# Side-chain replacements in a nanobody against SdhE

The target is the FAD assembly factor SdhE from Gammaproteobacteria.

Target sequence: MTSISKIRWQCRRGMRELDELLSSYLENKYQETSDKEKIAFNELLELSDPELVKLLLTPYQSDVPLINEMVGKIKKTKL

Starting nanobody, numbered sequentially: QVQLQESGGGLVQAGGSLRLSCAASGSTSSIRAMGWYRQAPGKEREFVAGIDIFRYTSYADSVKGRFTISRDNDTVYLQMNSLKPEDTAVYYCAASHLILLFDFRRYTYWGQGTQVTVSS

Here is the predicted structure of the unmutated complex.
């Protein structure tokens, strides 16, 4: 199991919009999500910054419904 | 690091069935999802079905109810029933290090493909 401290550190990409989206989701939604969704978020954090931009900052749609749900939640947890 | 070998393609009449197999070998412990894409002549490669390490499955709308994906160890199967001429394509096995089911090609291994031809 990946610790919350490590996950929080991985949300810091050095790009303001990504950092805000990822950190907001982590602090406001992540703990309530299913184990599968938690694993998907952890894998999302292993992506490169351009890949994260494609998923989170463009209208891209995944073939995987779970990923679209997670991305939707991430986009909607802005403060 | 991962090799994928498809089998089971062929020619079948409309309404018929085929079962595709894909055996993974090499560094297979890192695979988190496997699945199938297909490509008809002149069209883009499209998602067909996927299965992850939690055994959750996904299907394209065009194949729901007719195709079933399953997995046994490092082999994934696609049971294709009620085949239609529009299912004619090269079917590619895919495997990914992520449960994202092939959204990013740099995490994805591909087989060489197996031809499925459905005659009317």
């Amino acid at each position: 199991m990946t610790s919350i401290s490590k996950i929080r550190w991985q949300c810091r990409r050095g790009m303001r919009e990504l950092d805000e989206l990822l950190s907001s989701y982590l602090e406001n939604k992540y703990q309530e999500t299913s184990d599968k969704e938690k694993i998907a978020f952890n894998e999302l954090l292993e992506l490169s910054d351009p890949e994260l931009v494609k998923l989170l900052l463009t209208p891209y749609q995944s073939d995987v419904p779970l990923i679209n749900e997670m991305v939707g939640k991430i986009k909607k947890t802005k403060l | 690091q991962v090799q994928l070998q498809e089998s089971g393609g062929g020619l079948v009449q409309a309404g018929g069935s085929l079962r595709l197999s894909c055996a993974a070998s090499g560094s297979t412990s890192s695979i988190r999802a496997m699945g199938w894409y297909r490509q008809a002549p002149g069209k883009e490669r499209e998602f067909v079905a996927g299965i992850d390490i939690f055994r959750y499955t996904s299907y394209a709308d065009s194949v729901k109810g007719r195709f079933t994906i399953s997995r046994d160890n490092d082999t994934v199967y696609l049971q294709m029933n009620s085949l239609k001429p529009e299912d004619t394509a090269v079917y590619y096995c895919a495997a990914s290090h992520l449960i994202l089911l092939f959204d990013f090609r740099r995490y994805t291994y591909w087989g060489q493909g197996t031809q499925v031809t459905v005659s009317s």

All structures and binding effects here are computed predictions, with no experimental confirmation.

## Trial 1: D52E/R106I

D52E lengthened an acidic side chain in CDR2, and R106I removed a positive charge from CDR3. The starting design, the first parent, had no reliable placement on the target, so neither residue had known partners. The pair was predicted to be deleterious. The variant's placement was also uncertain, leaving no structural explanation.

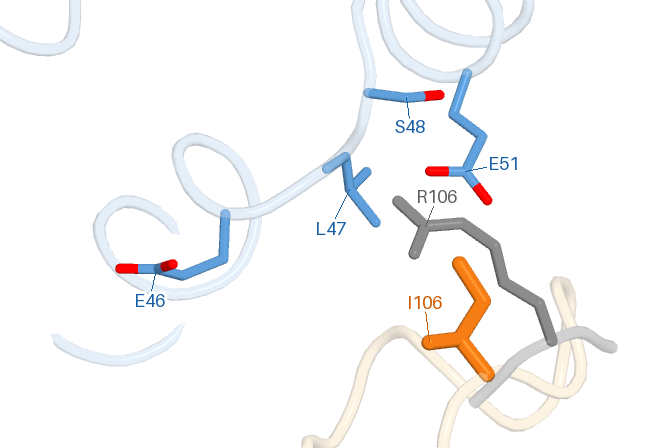
R106I near target E46, L47 and E51, with the old side chain gray, the new one orange and target residues blue. Dashes in these pictures mark polar contacts in a single prediction; only those that persist from model to model count as bonds in the text.

## Trial 2: I99W

I99W put a large aromatic ring into CDR3, where the isoleucine had no assignable contacts. The predicted effect was neutral, and the parent was kept. The added bulk did not settle the binding mode.

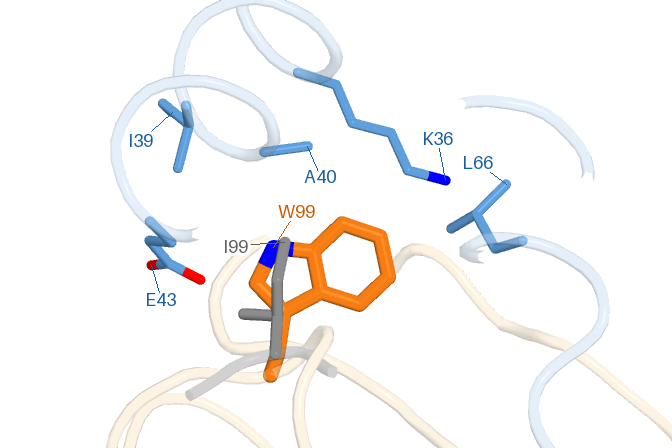
I99W with target I39, A40, E43 and L66.

## Trial 3: F54R/Y56W/D103Y

F54R and Y56W changed two CDR2 aromatics, while D103Y removed a CDR3 charge, all at positions without defined partners. Together they were predicted to be deleterious. The complex stayed too uncertain to say why.

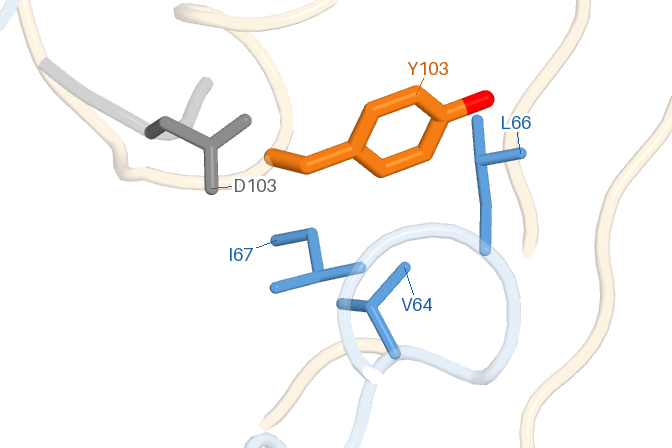
D103Y near target V64, L66 and I67, with the parent superposed on the variant's pose.

## Trial 4: I99K/L100R/D103I

These CDR3 replacements made two hydrophobic residues basic and an acidic one hydrophobic. The old contacts were again unknown. The prediction was deleterious, and no dependable pose emerged. Losing nonpolar surface at 99 and 100 may have contributed.

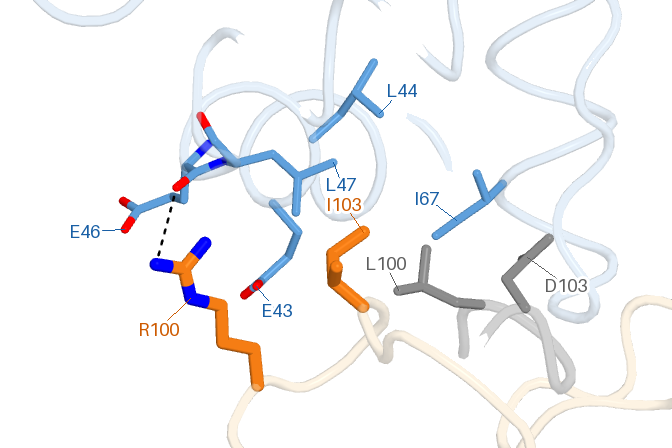
L100R and D103I near target E43, L47 and I67, with the parent superposed on the variant's pose.

## Trial 5: L98F/L100M/L101M

Three CDR3 leucines without established contacts became a phenylalanine and two methionines. This set was predicted to be beneficial and became the parent.

A credible pose now appeared. F98 lay against target E43 and E46. M100 hydrogen-bonded to E43 through the backbone and contacted E43, L44, L47 and I67, while M101 had no consistent partner. A broad ring and a flexible nonpolar chain plausibly suited this partly hydrophobic surface, although no replacement was tested alone.

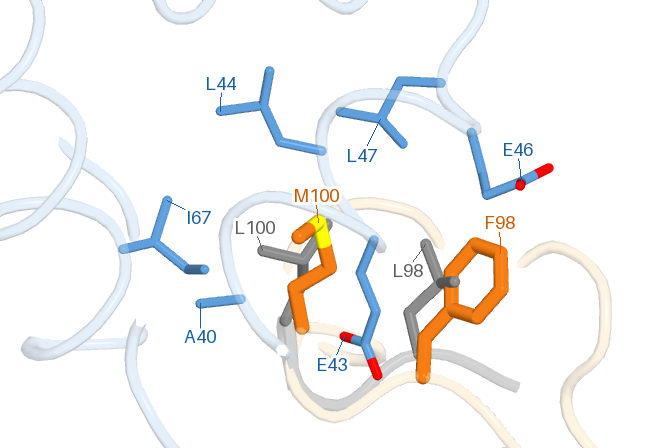
L98F and L100M with target E43, L44, E46, L47 and I67.

## Trial 6: R32N/H97Y/I99W

In the parent, R32 of CDR1 formed a salt bridge with target E43, which H97 only grazed. I99 sat against A40 and E43, with a backbone hydrogen bond to the latter. Replacing all three was predicted to be strongly deleterious, and the pose became unreliable. Tryptophan, neutral before there was a defined interface, may have crowded this one, but the other replacements could also be responsible.

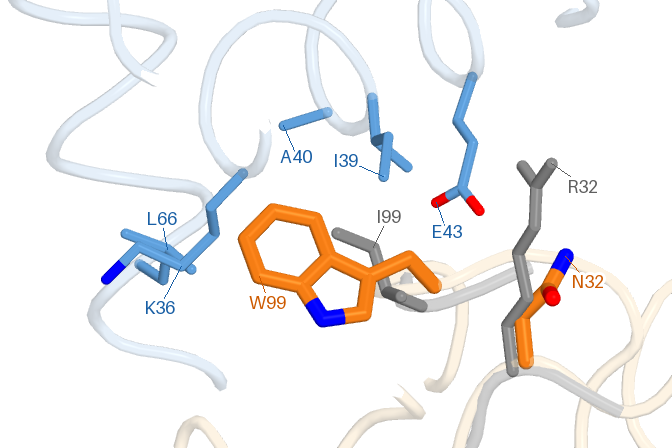
I99W and R32N with target I39, A40 and E43.

## Trial 7: F102R

F102R introduced a charge at a CDR3 position that only brushed target V64. It was predicted to be deleterious in this parent. The model no longer placed the nanobody convincingly, which the loss of so slight a contact does not explain.

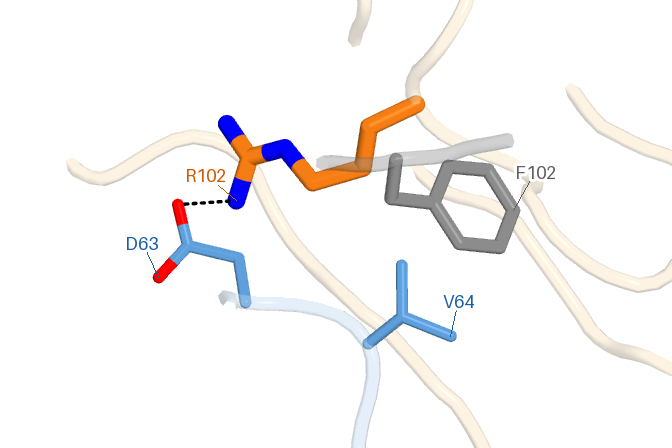
F102R beside target D63 and V64.

## Trial 8: F98H/M100Y

F98H put a smaller, more polar ring against target E43 and E46. M100Y replaced the methionine reaching toward L44, L47 and I67. A strongly deleterious effect was predicted, with no trustworthy pose. Histidine may have covered too little surface, or rigid tyrosine may have fitted poorly where methionine could bend.

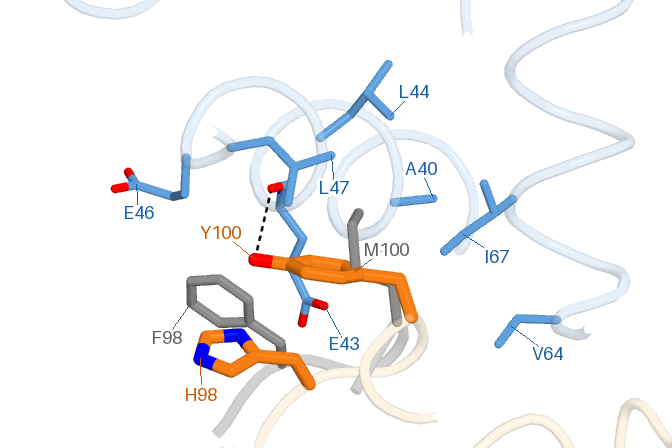
F98H and M100Y with target E43, E46, L47 and I67.

## Trial 9: D52N

D52N removed the charge from a CDR2 residue that formed a salt bridge with target K36. The replacement was predicted to be beneficial and was carried forward.

N52 only skimmed target L66, but other contacts changed. Binder Y56 gained a hydrogen bond to E69, S58 met P65 and I99 reached L66, while binder D103 left S62. A neutral amide may have let CDR2 settle nearer the hydrophobic P65/L66 patch, outweighing the lost ion pair.

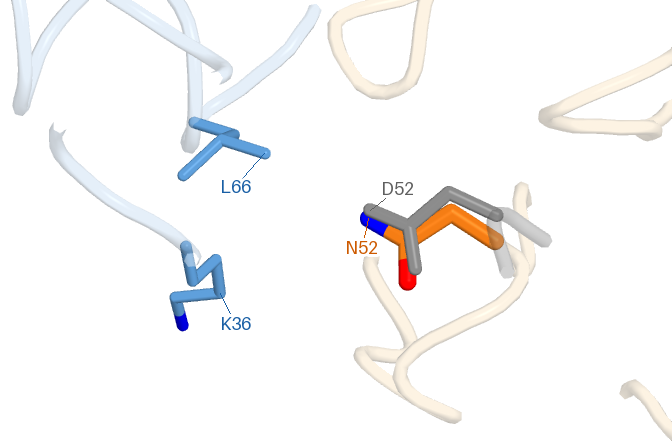
D52N with target K36 and L66.

## Trial 10: S58T/F104T/R106K

S58 in CDR2 contacted target P65. In CDR3, F104 covered L47, E51 and L55, and R106 lightly touched E51. Their joint replacement was predicted to be deleterious.

T58 kept P65, and binder F47 also reached it, but T104 barely met E51 and K106 had no lasting contact. The I99 contact with L66, the M100 packing against E43 and the Y107 contact with L47 disappeared. Removing the large ring at 104 was a plausible cause.

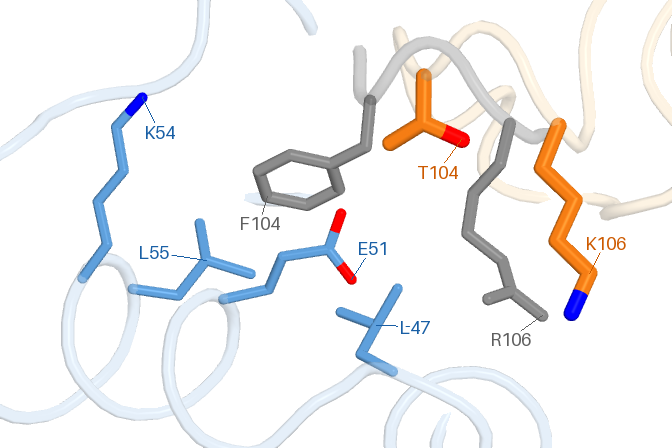
F104T and R106K with target L47, E51 and L55.

## Trial 11: I99L

I99L moved the branch point of a side chain nestled among target I39, A40, E43 and L66. Though conservative, it was predicted to be strongly deleterious.

L99 retained only I39 and the backbone hydrogen bond to E43. Binder F47 also lost target D63 and V64, and F98 lost E46. In this setting, isoleucine's shape apparently helped seat the wider interface.

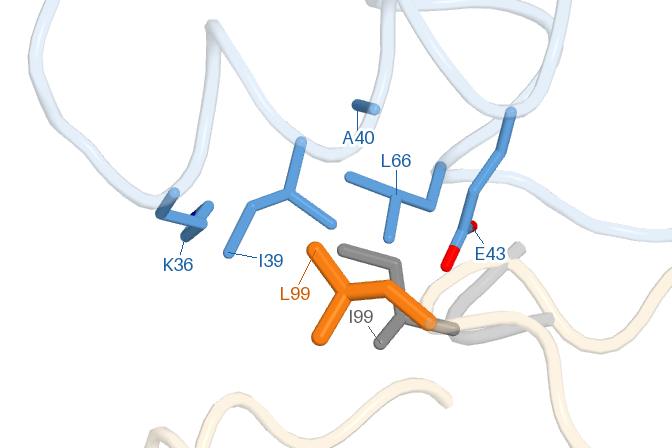
I99L among target I39, A40, E43 and L66.

## Trial 12: F54N/H97W/F102Y

Binder F54 rested on target K36 and I39, and H97 grazed E43. In this parent, F102 lay against E43, L44, L47 and I67. The three replacements were predicted to be strongly deleterious, leaving no reliable pose. Added polarity at two nonpolar contacts, or extra bulk at 97, could account for this.

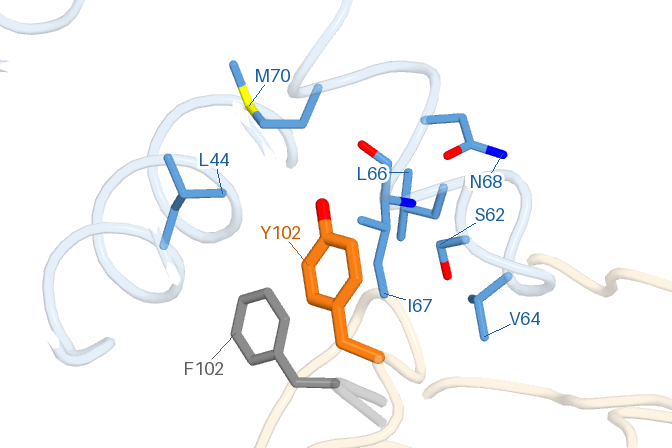
F102Y near target L44, V64 and I67, with the variant superposed on the parent's pose.

## Trial 13: F54I

F54I kept this CDR2 position hydrophobic but removed the ring contacting target K36 and I39. The prediction was deleterious. I54 held on to K36 but lost I39, suggesting that a larger, flatter side chain was needed to span both.

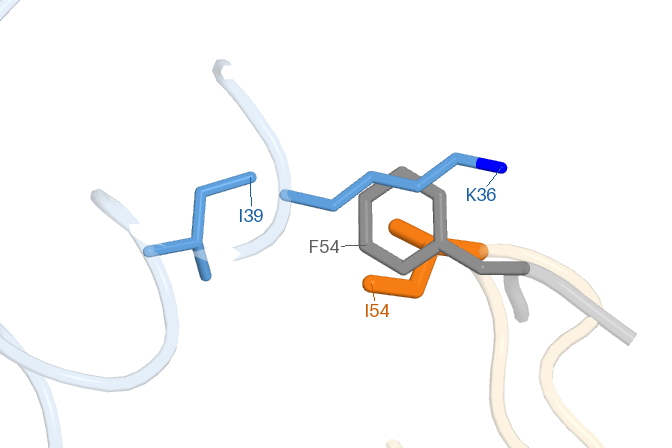
F54I beside target K36 and I39.

## Trial 14: F98N/I99K/M100N

These replacements made three central CDR3 residues polar. F98 had contacted target E43 and E46, and I99 had contacted I39, A40, E43 and L66. M100 had reached A40, E43, L44, L66, I67 and M70. The set was predicted to be strongly deleterious, and no credible pose remained. Despite the nearby glutamates, this surface seemed to need nonpolar coverage.

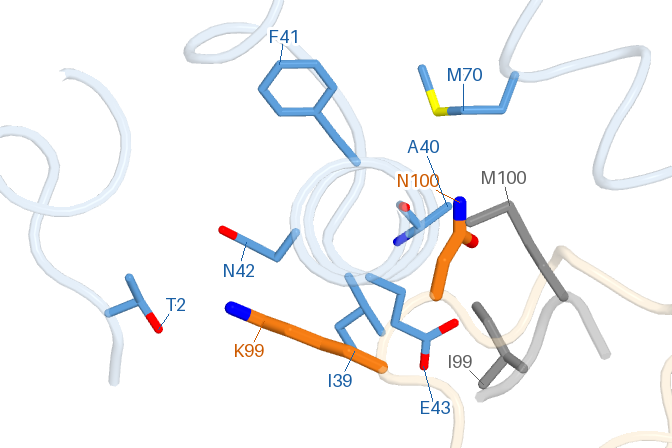
I99K and M100N near target I39, A40, E43 and M70, with the variant superposed on the parent's pose.

## Trial 15: I99L/F102R

This trial combined two replacements previously tried singly. I99 contacted target I39, A40, E43 and L66, while F102 contacted E43, L44, L47 and I67. Together they were predicted to be beneficial, giving a new parent.

The pose shifted. L99 lay against A40 and E43 and kept the backbone hydrogen bond. R102 contacted D63 and made a backbone hydrogen bond with it. Binder F54 gained L66, and Y56 traded its E69 hydrogen bond for contacts with V64 and P65, while binder F47 left D63 and V64.

Each replacement alone had been predicted to be deleterious, so the gain probably depended on the new arrangement. D52N, absent when F102R was first tried, may also have mattered.

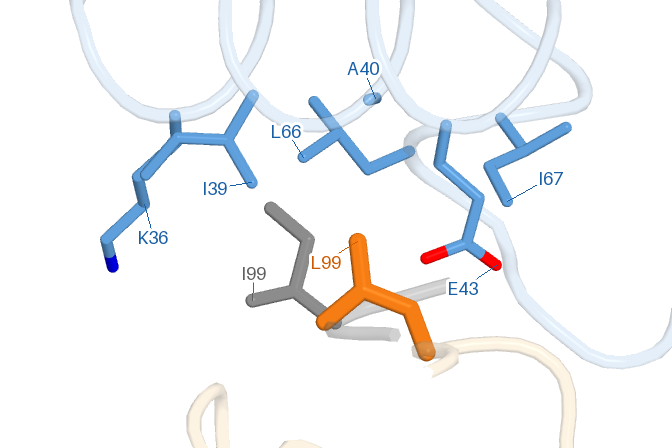
I99L with target A40, E43 and L66.

## Trial 16: Y56I

Y56I removed the CDR2 ring lying across target V64, P65 and L66. It was predicted to be strongly deleterious. The nanobody adopted a different pose, with I56 against L47 and E51. The tyrosine had probably helped fix the parent's orientation.

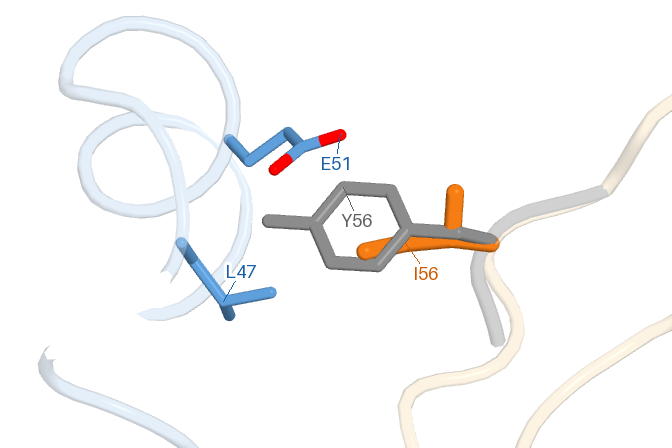
Y56I with target L47 and E51, with the parent superposed on the variant's pose.

## Trial 17: Y56F/M100F

Y56F removed the hydroxyl from that same ring. M100F stiffened a side chain touching target E43, L47, S62, V64 and I67. The pair was predicted to be strongly deleterious, and its placement was uncertain. As in trial 8, a ring at 100 may have fitted poorly, though the missing hydroxyl could also have mattered.

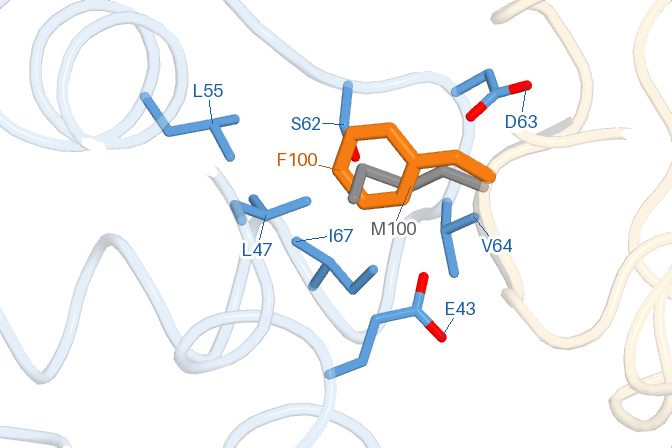
M100F near target L47, V64 and I67, with the variant superposed on the parent's pose.

## Trial 18: R32K/R55G/H97N

R32 formed a salt bridge with target E43, R55 in CDR2 had no persistent partner, and H97 brushed E43. Replacing them was predicted to be beneficial, and all three replacements were kept.

K32 lay against I39 instead of bridging to E43. G55 made no stable contact, and N97 still only grazed E43. These contacts do not explain the gain, though glycine may have eased the CDR2 turn.

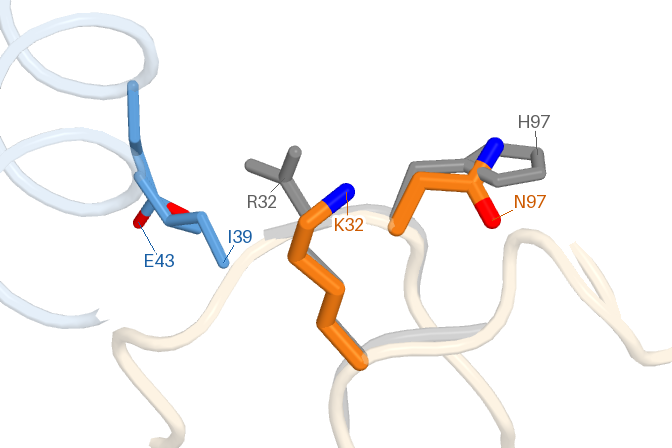
R32K and H97N with target I39 and E43.

## What the predictions favor against SdhE

The best design came from trial 18 and carried R32K/D52N/R55G/H97N/L98F/I99L/L100M/L101M/F102R. It was predicted to bind far better than the start, with moderate confidence in its interface.

Final sequence: QVQLQESGGGLVQAGGSLRLSCAASGSTSSIKAMGWYRQAPGKEREFVAGINIFGYTSYADSVKGRFTISRDNDTVYLQMNSLKPEDTAVYYCAASNFLMMRDFRRYTYWGQGTQVTVSS

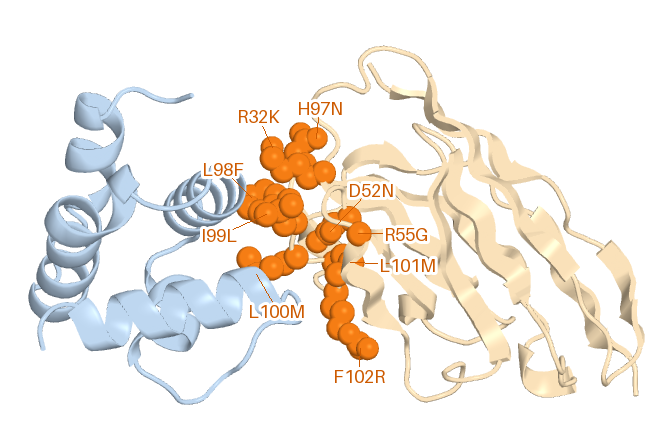
The final complex, with the target pale blue, the nanobody pale orange and side chains that differ from the start as orange spheres.

The predictions favor a hydrophobic CDR3 stretch against the target helix bearing A40, E43 and E46. That means a ring at 98, a branched aliphatic at 99 and flexible methionine at 100, reaching L47, V64 and I67. Backbone hydrogen bonds tie 99 and 100 to target E43, and M101 and R102 to D63. The choice at 99 depends on its neighbors: leucine was favored only alongside R102.

In CDR2, the models favor phenylalanine at 54 across target K36, I39 and L66, tyrosine at 56 over V64, P65 and L66, and neutral asparagine at 52. Binder K32 adds contact with I39. R105 and R106 pair with target E51, although binder D103 sits close to that like charge.

The predictions argue against trading the rings at 54 or 56 for isoleucine. Making 98–100 polar, putting a ring at 100 and shrinking F104 also look risky, though these were tried only in combinations. Preserving every salt bridge was unnecessary, since two replacement steps that gave one up were predicted to be beneficial.